Designing a minibinder for a GIY-YIG domain-containing protein

How does a small protein grip a surface where greasy and charged side chains sit side by side? That is the problem posed by this site on a GIY-YIG domain-containing protein from Desulfotomaculum copahuensis. Its helices and loops mix leucines, valines and aromatic rings with arginines, lysines and acids. Covering nonpolar surface generally pays, while burying a charge without a partner costs.

Target sequence: MSYIVWKPIAERPRAYVFLGCEKQKNEKRSIYLGATPERAAARLRKLIGINDEYFHLVTELYRGRPGRKPQKSDQEKVIRSLLRLKARYKDEYVQSILEKALSDLGNNVAL

Starting binder, 83 residues: DREFEEFLRSPEANELLRRQLRVMLRMVRRLASGPLDVNALMMDVVEEFNRAFGDYPGEVHRAAMRAMGRLWRRARRRRRRRQ

All structures here are computed, and every effect reflects how a predicted interface is rated, with nothing measured. Each candidate makes swaps in the binder and is compared with the template, the best design so far.

1. Problem: What follows from R19I/M65K, in the binder's second and fourth helices? Solution: Predicted binding is much weaker, and no reliable pose emerges. In the template, Arg19 lies against target Leu105, and Met65 against target Phe55 and Val58. A lysine charge may suit that greasy patch poorly, but either swap could be responsible.

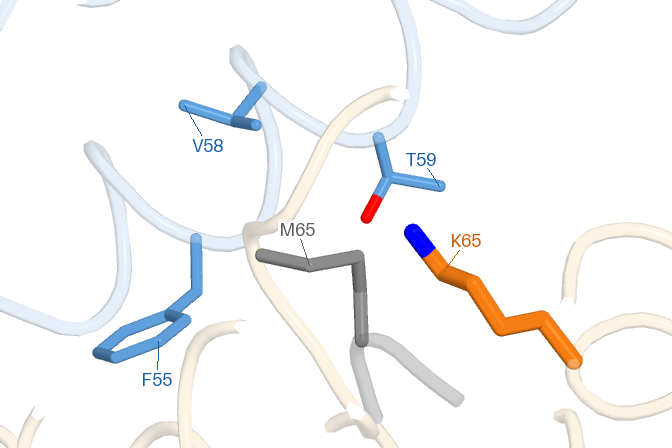
M65K overlaid on the template's pose near target Phe55, Val58 and Thr59, with the old side chain gray, the new one orange and target residues blue. In every panel, a dashed line is a polar contact in that particular model; some don't hold up in repeat predictions, and the text doesn't count them.

2. Problem: How does D55T/G58L fare, in a loop and the helix after it? Solution: It comes out far behind in the prediction, with no trustworthy placement. Binder Asp55 forms a salt bridge with target Arg68 that threonine cannot make. Gly58 only grazes target Tyr62, Arg63 and Arg65, and leucine may be too large there.

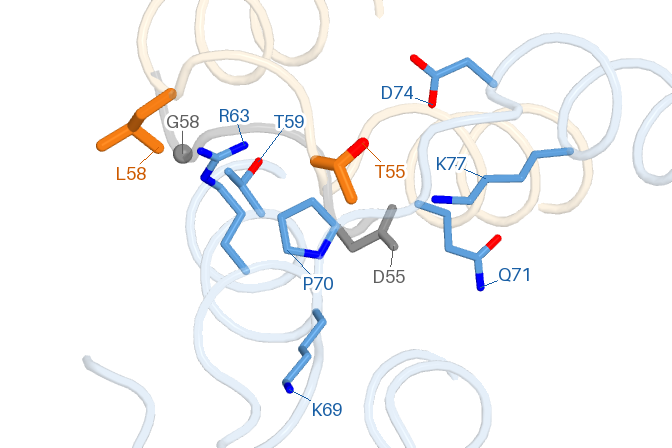
D55T/G58L with target Thr59, Arg63, Lys69, Pro70 and Asp74.

3. Problem: What does L16K/R62L do, adding a charge to helix 2 and removing one from helix 4? Solution: It is predicted to be strongly deleterious, and the pose becomes uncertain. The template's Leu16 rests against target Asp74, Gln75 and Val78, and its Arg62 against target Thr59. Lysine might seem a natural partner for Asp74, but nothing shows such a pairing, and the two effects cannot be separated.

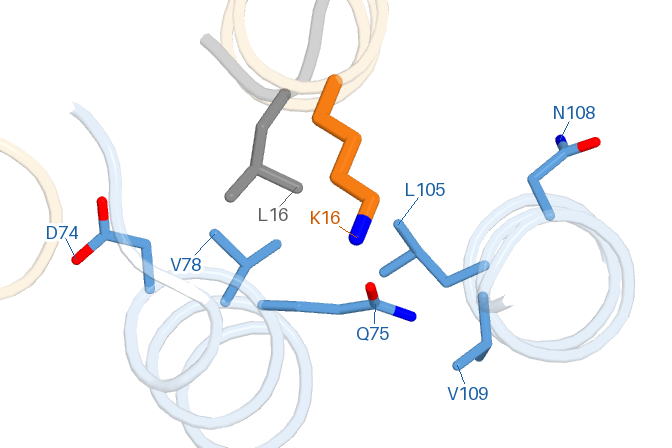
L16K overlaid on the template's pose near target Asp74, Gln75 and Val78.

4. Problem: Where does R30L/N39Q, in helices 2 and 3, leave the design? Solution: Predicted binding is reduced. Binder Arg30 touches target Tyr93 and Val94 and pairs with target Asp91. Leucine gives up that salt bridge, meeting target Ile97 and making a backbone hydrogen bond to Tyr93 instead. Gln39 only brushes target Ile50, which Asn39 contacts more fully. Either loss could matter.

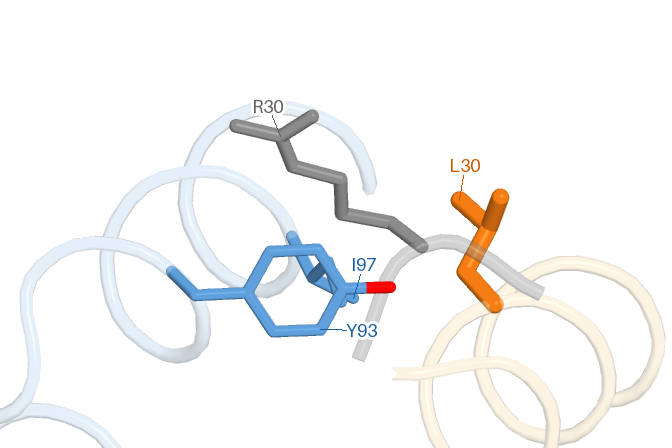
R30L with target Tyr93 and Ile97, the old binder overlaid on the new pose.

5. Problem: What happens with E48Y/A52Q, a turn apart on helix 3? Solution: The pair is expected to reduce affinity sharply, and the binder finds no dependable position. The template's Glu48 hydrogen-bonds to target Ser81, pairs with Arg84 and touches Leu85, while its Ala52 sits against target Lys77. Both replacements are bulkier and tyrosine lacks the charge, so crowding and a lost salt bridge are both plausible.

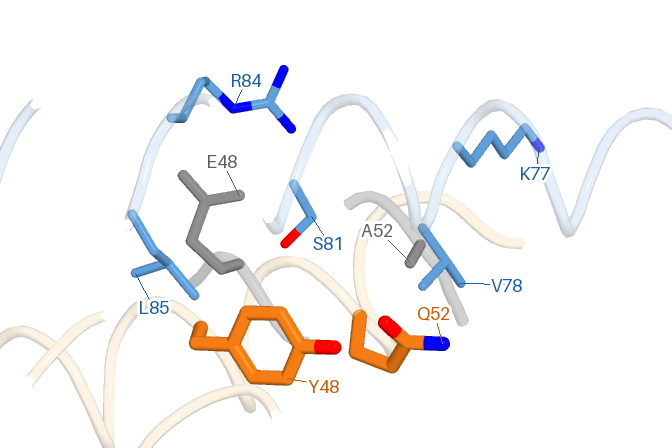
E48Y/A52Q overlaid on the template's pose near target Lys77, Ser81, Arg84 and Leu85.

6. Problem: What comes of V46F/Y56L, adding a ring to helix 3 and removing one from the following loop? Solution: Predicted binding is weaker. Binder Val46 contacts target Phe55, and binder Tyr56 leans on target Arg68 and hydrogen-bonds to Asp74. Leucine cannot make that bond and phenylalanine needs more room, but the new pose is too doubtful to say which matters.

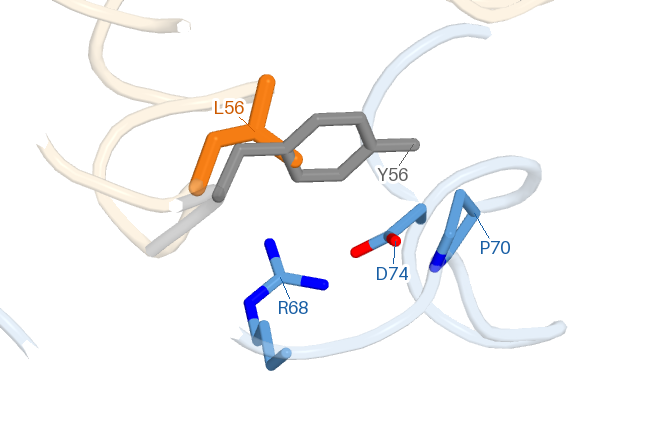
Y56L with target Arg68, Pro70 and Asp74.

7. Problem: How does D55Y/R73S, which neutralizes two opposite charges, compare? Solution: Predicted binding is greatly reduced, with no credible pose. In the template, binder Asp55 pairs with target Arg68, and binder Arg73 with target Asp52. The net charge stays the same, yet neither salt bridge can form, which suggests that the placement of charges matters.

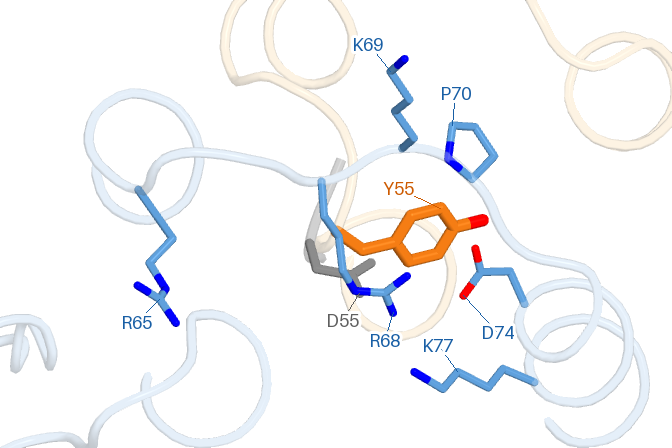
D55Y with target Arg65, Arg68, Asp74 and Lys77.

8. Problem: What is the effect of G34L/G69L, in a loop and in helix 4? Solution: This candidate comes out ahead in the prediction and becomes the template. Gly34 has no consistent contact, whereas Leu34 reaches target Tyr93, Val94 and Ile97. Gly69 merely skims target Phe55, whereas Leu69 settles against it and Asp52. Both leucines cover exposed surface, the likely source of the gain, though their shares are unknown. Helix 2 also changes partners, with binder Val23 now meeting target Ala101 and Asp104.

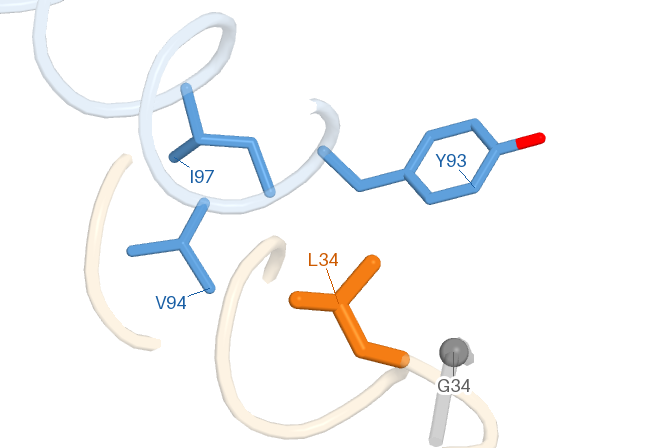
G34L with target Tyr93, Val94 and Ile97, the old binder overlaid on the new pose.

9. Problem: What does M27A alone do in helix 2? Solution: It is predicted to be deleterious. In this template, binder Met27 nestles among target Leu82, Leu98 and Ala101, while alanine scarcely reaches target Ile97 and Ala101. New hydrogen bonds from binder Arg19 to the target backbone do not compensate. The long nonpolar side chain apparently fills a hollow that a methyl group cannot.

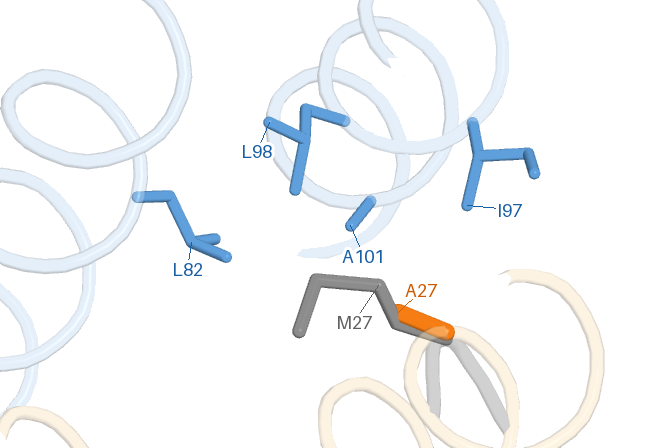
M27A with target Leu82, Ile97, Leu98 and Ala101.

10. Problem: How does G54A/Y56L, in the loop after helix 3, fare? Solution: Predicted binding is improved, and both swaps join the template. Gly54 makes only glancing contacts, while Ala54 gains a backbone hydrogen bond to target Arg65. Leu56 loses tyrosine's bond to target Asp74 but lies against target Arg68 and Pro70. Alanine may steady the loop, though neither swap is isolated. Y56L also appears in candidate 6, so its presence in a losing pair says little about it alone.

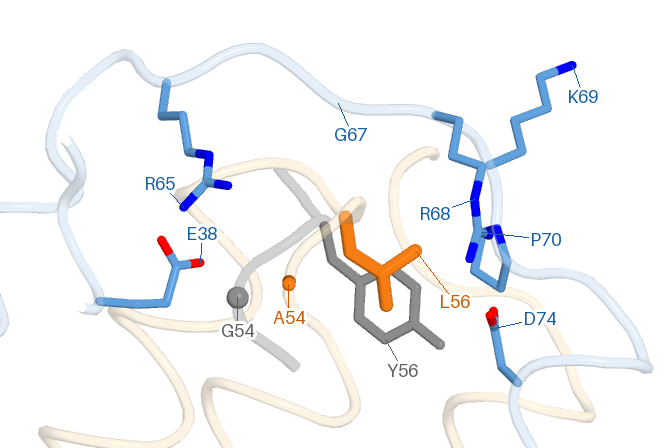
G54A/Y56L with target Glu38, Arg65, Arg68, Pro70 and Asp74.

11. Problem: What follows from A40I/D55P, in helix 3 and that same loop? Solution: The pair is expected to reduce affinity. Ile40 keeps alanine's backbone hydrogen bond to target Tyr89. Pro55 keeps the backbone bond to target Arg68 but loses aspartate's salt bridges to Arg68 and Lys77. The pose shifts, and binder Asn14 and Leu17 leave target Pro70. The missing charge is a plausible cause, although every swap of Asp55 so far has had a companion.

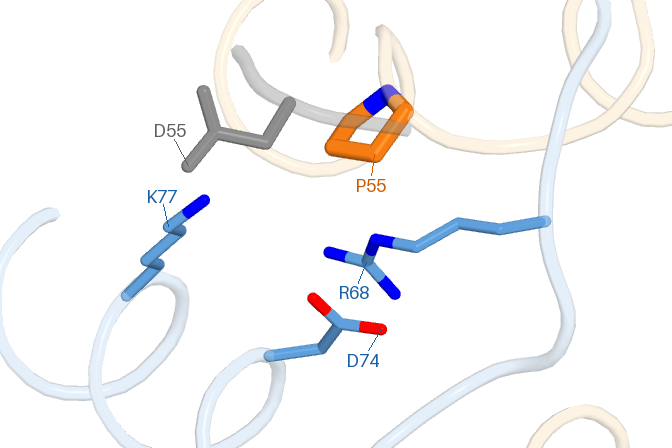
D55P with target Arg68, Asp74 and Lys77.

12. Problem: Where does L34M/E48L, on either side of helix 3's start, leave the design? Solution: It comes out behind in the prediction. Met34 touches the same target residues as Leu34: Tyr93, Val94 and Ile97. Leu48 contacts target Ser81 and Leu82, but forfeits glutamate's hydrogen bonds to Ser81 and its salt bridge with Arg84. The contacts point toward binder position 48, without clearing the methionine.

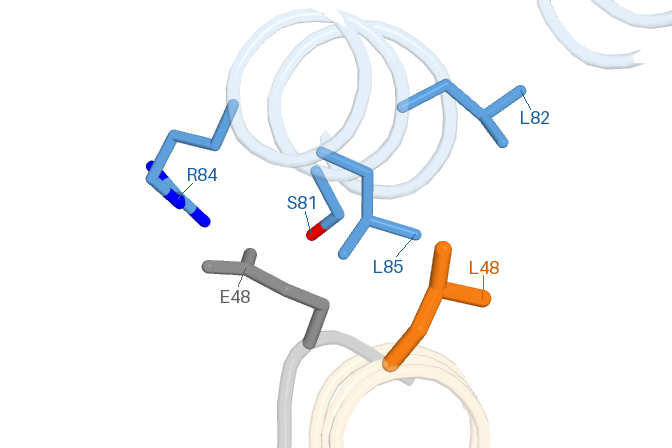
E48L with target Ser81, Leu82, Arg84 and Leu85.

13. Problem: What does A40Q alone do, early in helix 3? Solution: It is expected to enhance affinity and is carried forward into the template. Gln40 makes the same backbone hydrogen bond to target Tyr89 as Ala40, and the only other change is that binder Leu16 leaves target Gln71. The contacts do not explain the gain.

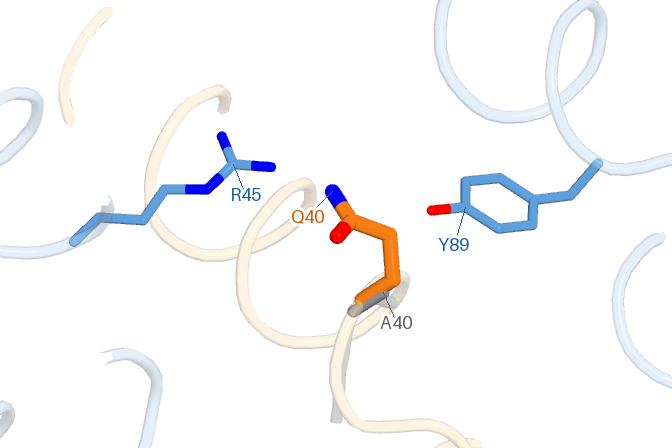
A40Q with target Arg45 and Tyr89.

14. Problem: How does E12I/E48Y, replacing a loop glutamate and a helical one, compare? Solution: Predicted binding is far weaker. Binder position 12 hardly reaches target Pro70 with either side chain. Tyr48 still lies against target Ser81, Arg84 and Leu85 and gains a hydrogen bond to Arg88, but loses the side-chain bond to Ser81 and the salt bridge with Arg84. Binder Asp44 also parts from target Arg45. All three candidates lacking Glu48 trail in the prediction, suggesting that the acid matters, though each carries another swap.

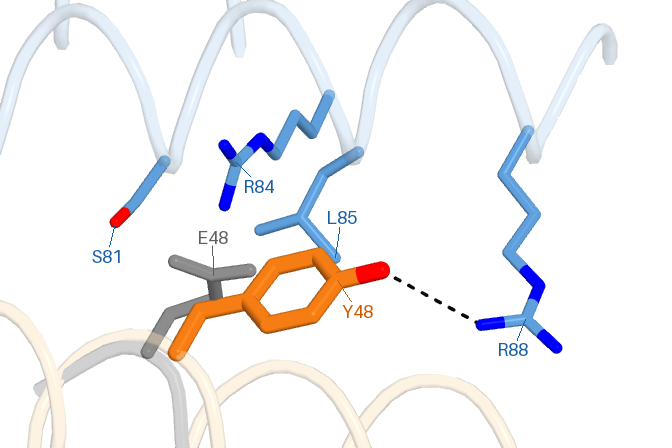
E48Y with target Ser81, Arg84, Leu85 and Arg88.

15. Problem: What happens with V46F by itself, midway along helix 3? Solution: Predicted binding is reduced. Val46 fits against target Tyr54 and Phe55, whereas Phe46 meets Phe55 and Val58 and the pose moves. Binder Met43 leaves target Arg45 and Gly49, and binder Asp44 loses its salt bridge with Arg45. The ring seems too large for this spot, which may also bear on candidate 6.

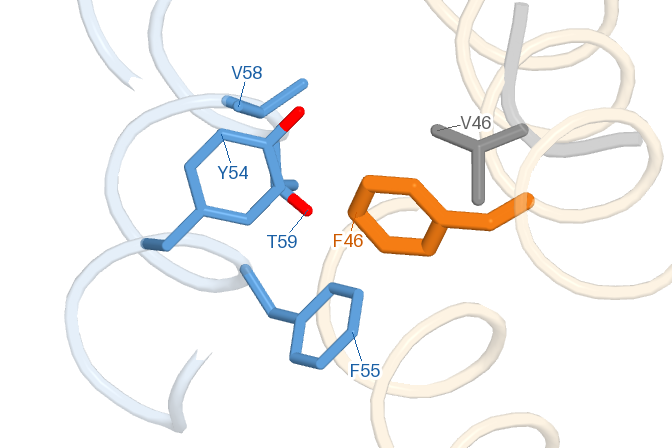
V46F with target Tyr54, Phe55, Val58 and Thr59.

16. Problem: What is the effect of D44L, also on helix 3? Solution: It is predicted to be severely deleterious. Binder Asp44 bridges target Arg45 and Arg88 and hydrogen-bonds to Tyr89. Leucine touches target Leu85, Arg88 and Tyr89 but makes none of those bonds, and binder Gln40 loses its backbone bond to Tyr89 too. Extra nonpolar contact apparently cannot replace an acid held by two arginines.

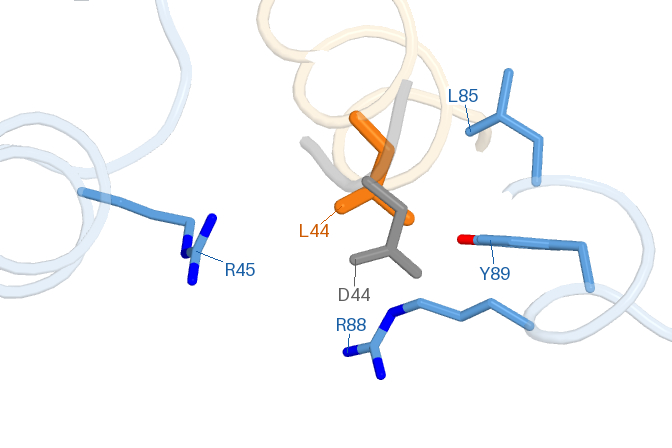
D44L with target Arg45, Leu85, Arg88 and Tyr89.

17. Problem: What comes of R19K/L41R, in helices 2 and 3? Solution: It falls far behind in the prediction, with no reliable pose. The template's Arg19 only grazes target Asn108, and lysine preserves its charge. Its Leu41 rests against target Tyr89 and Val94, with a backbone hydrogen bond to Tyr89. A charge in that nonpolar contact is the likelier cause, though it is not tested alone.

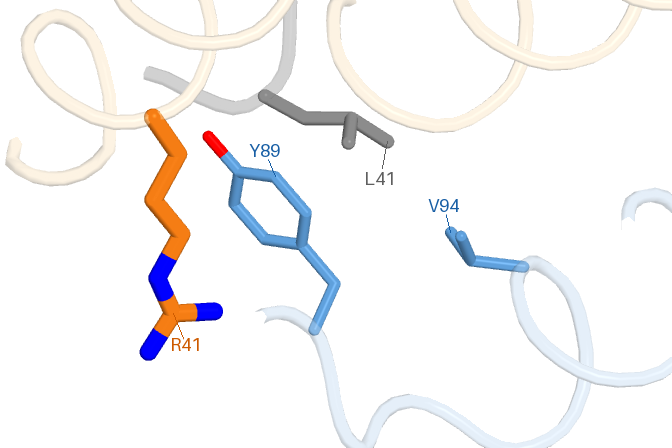
L41R with target Tyr89 and Val94.

18. Problem: How does R26H, in helix 2, fare? Solution: Predicted binding is essentially unchanged, and the template stays. Binder Arg26 forms a salt bridge with target Asp104, while His26 has no lasting target contact. Binder Trp72 gains a contact with target Asp52. This bridge seems to add little, perhaps because water competes for both charges.

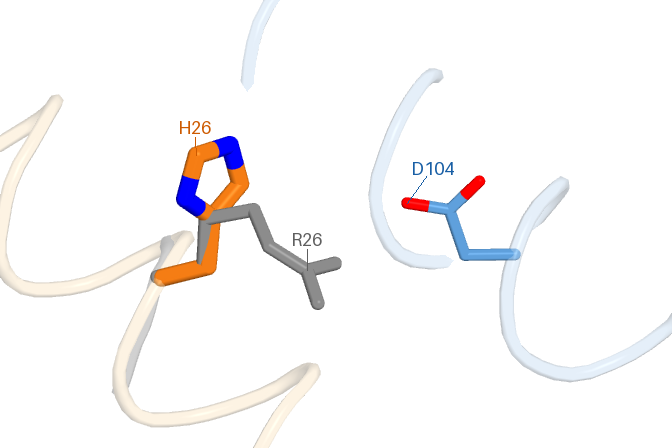
R26H with target Asp104.

19. Problem: What does R66N do in helix 4? Solution: It is expected to reduce affinity greatly. Binder Arg66 lies along target Thr59, which the shorter asparagine hardly reaches. Farther away, binder Glu48 loses its backbone bond to target Ser81, and binder Leu56 leaves target Arg68. Asparagine favors helices less than arginine and may unsettle this one, but the local contact alone does not explain so large a drop.

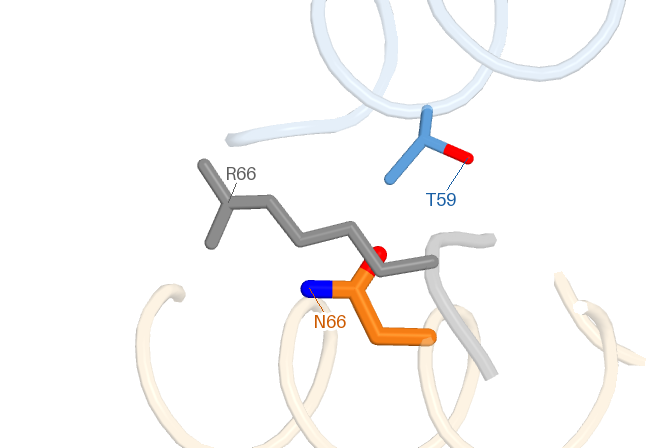
R66N with target Thr59.

The best design is candidate 13, carrying G34L/A40Q/G54A/Y56L/G69L. Its predicted binding is much stronger than that of the starting binder, and its interface is modelled with confidence.

Final sequence: DREFEEFLRSPEANELLRRQLRVMLRMVRRLASLPLDVNQLMMDVVEEFNRAFADLPGEVHRAAMRAMLRLWRRARRRRRRRQ

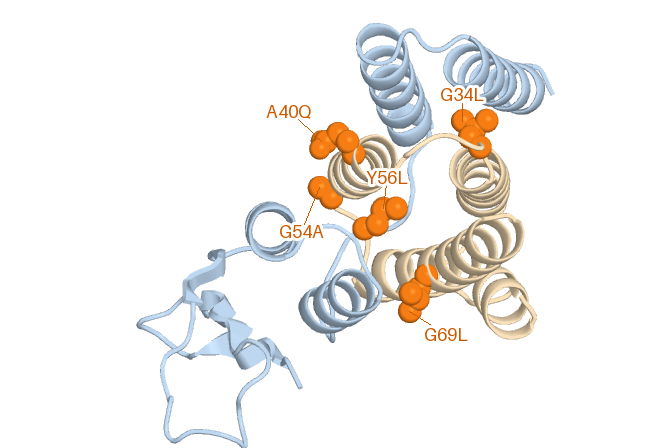
The whole final complex, with the target pale blue, the binder pale orange and the side chains that differ from the start as orange spheres.

What does this target want? The predictions favor acids where it presents basic side chains. The clearest case is binder Asp44, facing target Arg45 and Arg88. Paired swaps lend less direct support to binder Glu48, facing target Ser81 and Arg84, and binder Asp55, facing target Arg68 and Lys77.

They also favor nonpolar side chains sized to the space. Binder Met27 needs its reach toward target Leu82 and Leu98, while binder Val46 suits target Tyr54 and Phe55 better than a ring does. Leucines at binder positions 34 and 69 are favored together, covering target Tyr93 and Ile97 at one end and Phe55 at the other. Binder Ala54 and Leu56 are likewise favored as a pair, against the target loop from Arg65 to Pro70. Binder Gln40 and Arg66 are worth keeping, for reasons the contacts leave unclear, while position 26 tolerates histidine.

The predictions argue against trading the interface acids for hydrophobic side chains, shrinking Met27 to alanine or enlarging Val46 to phenylalanine. More tentatively, they discourage charges at the binder's nonpolar Leu41 and Met65.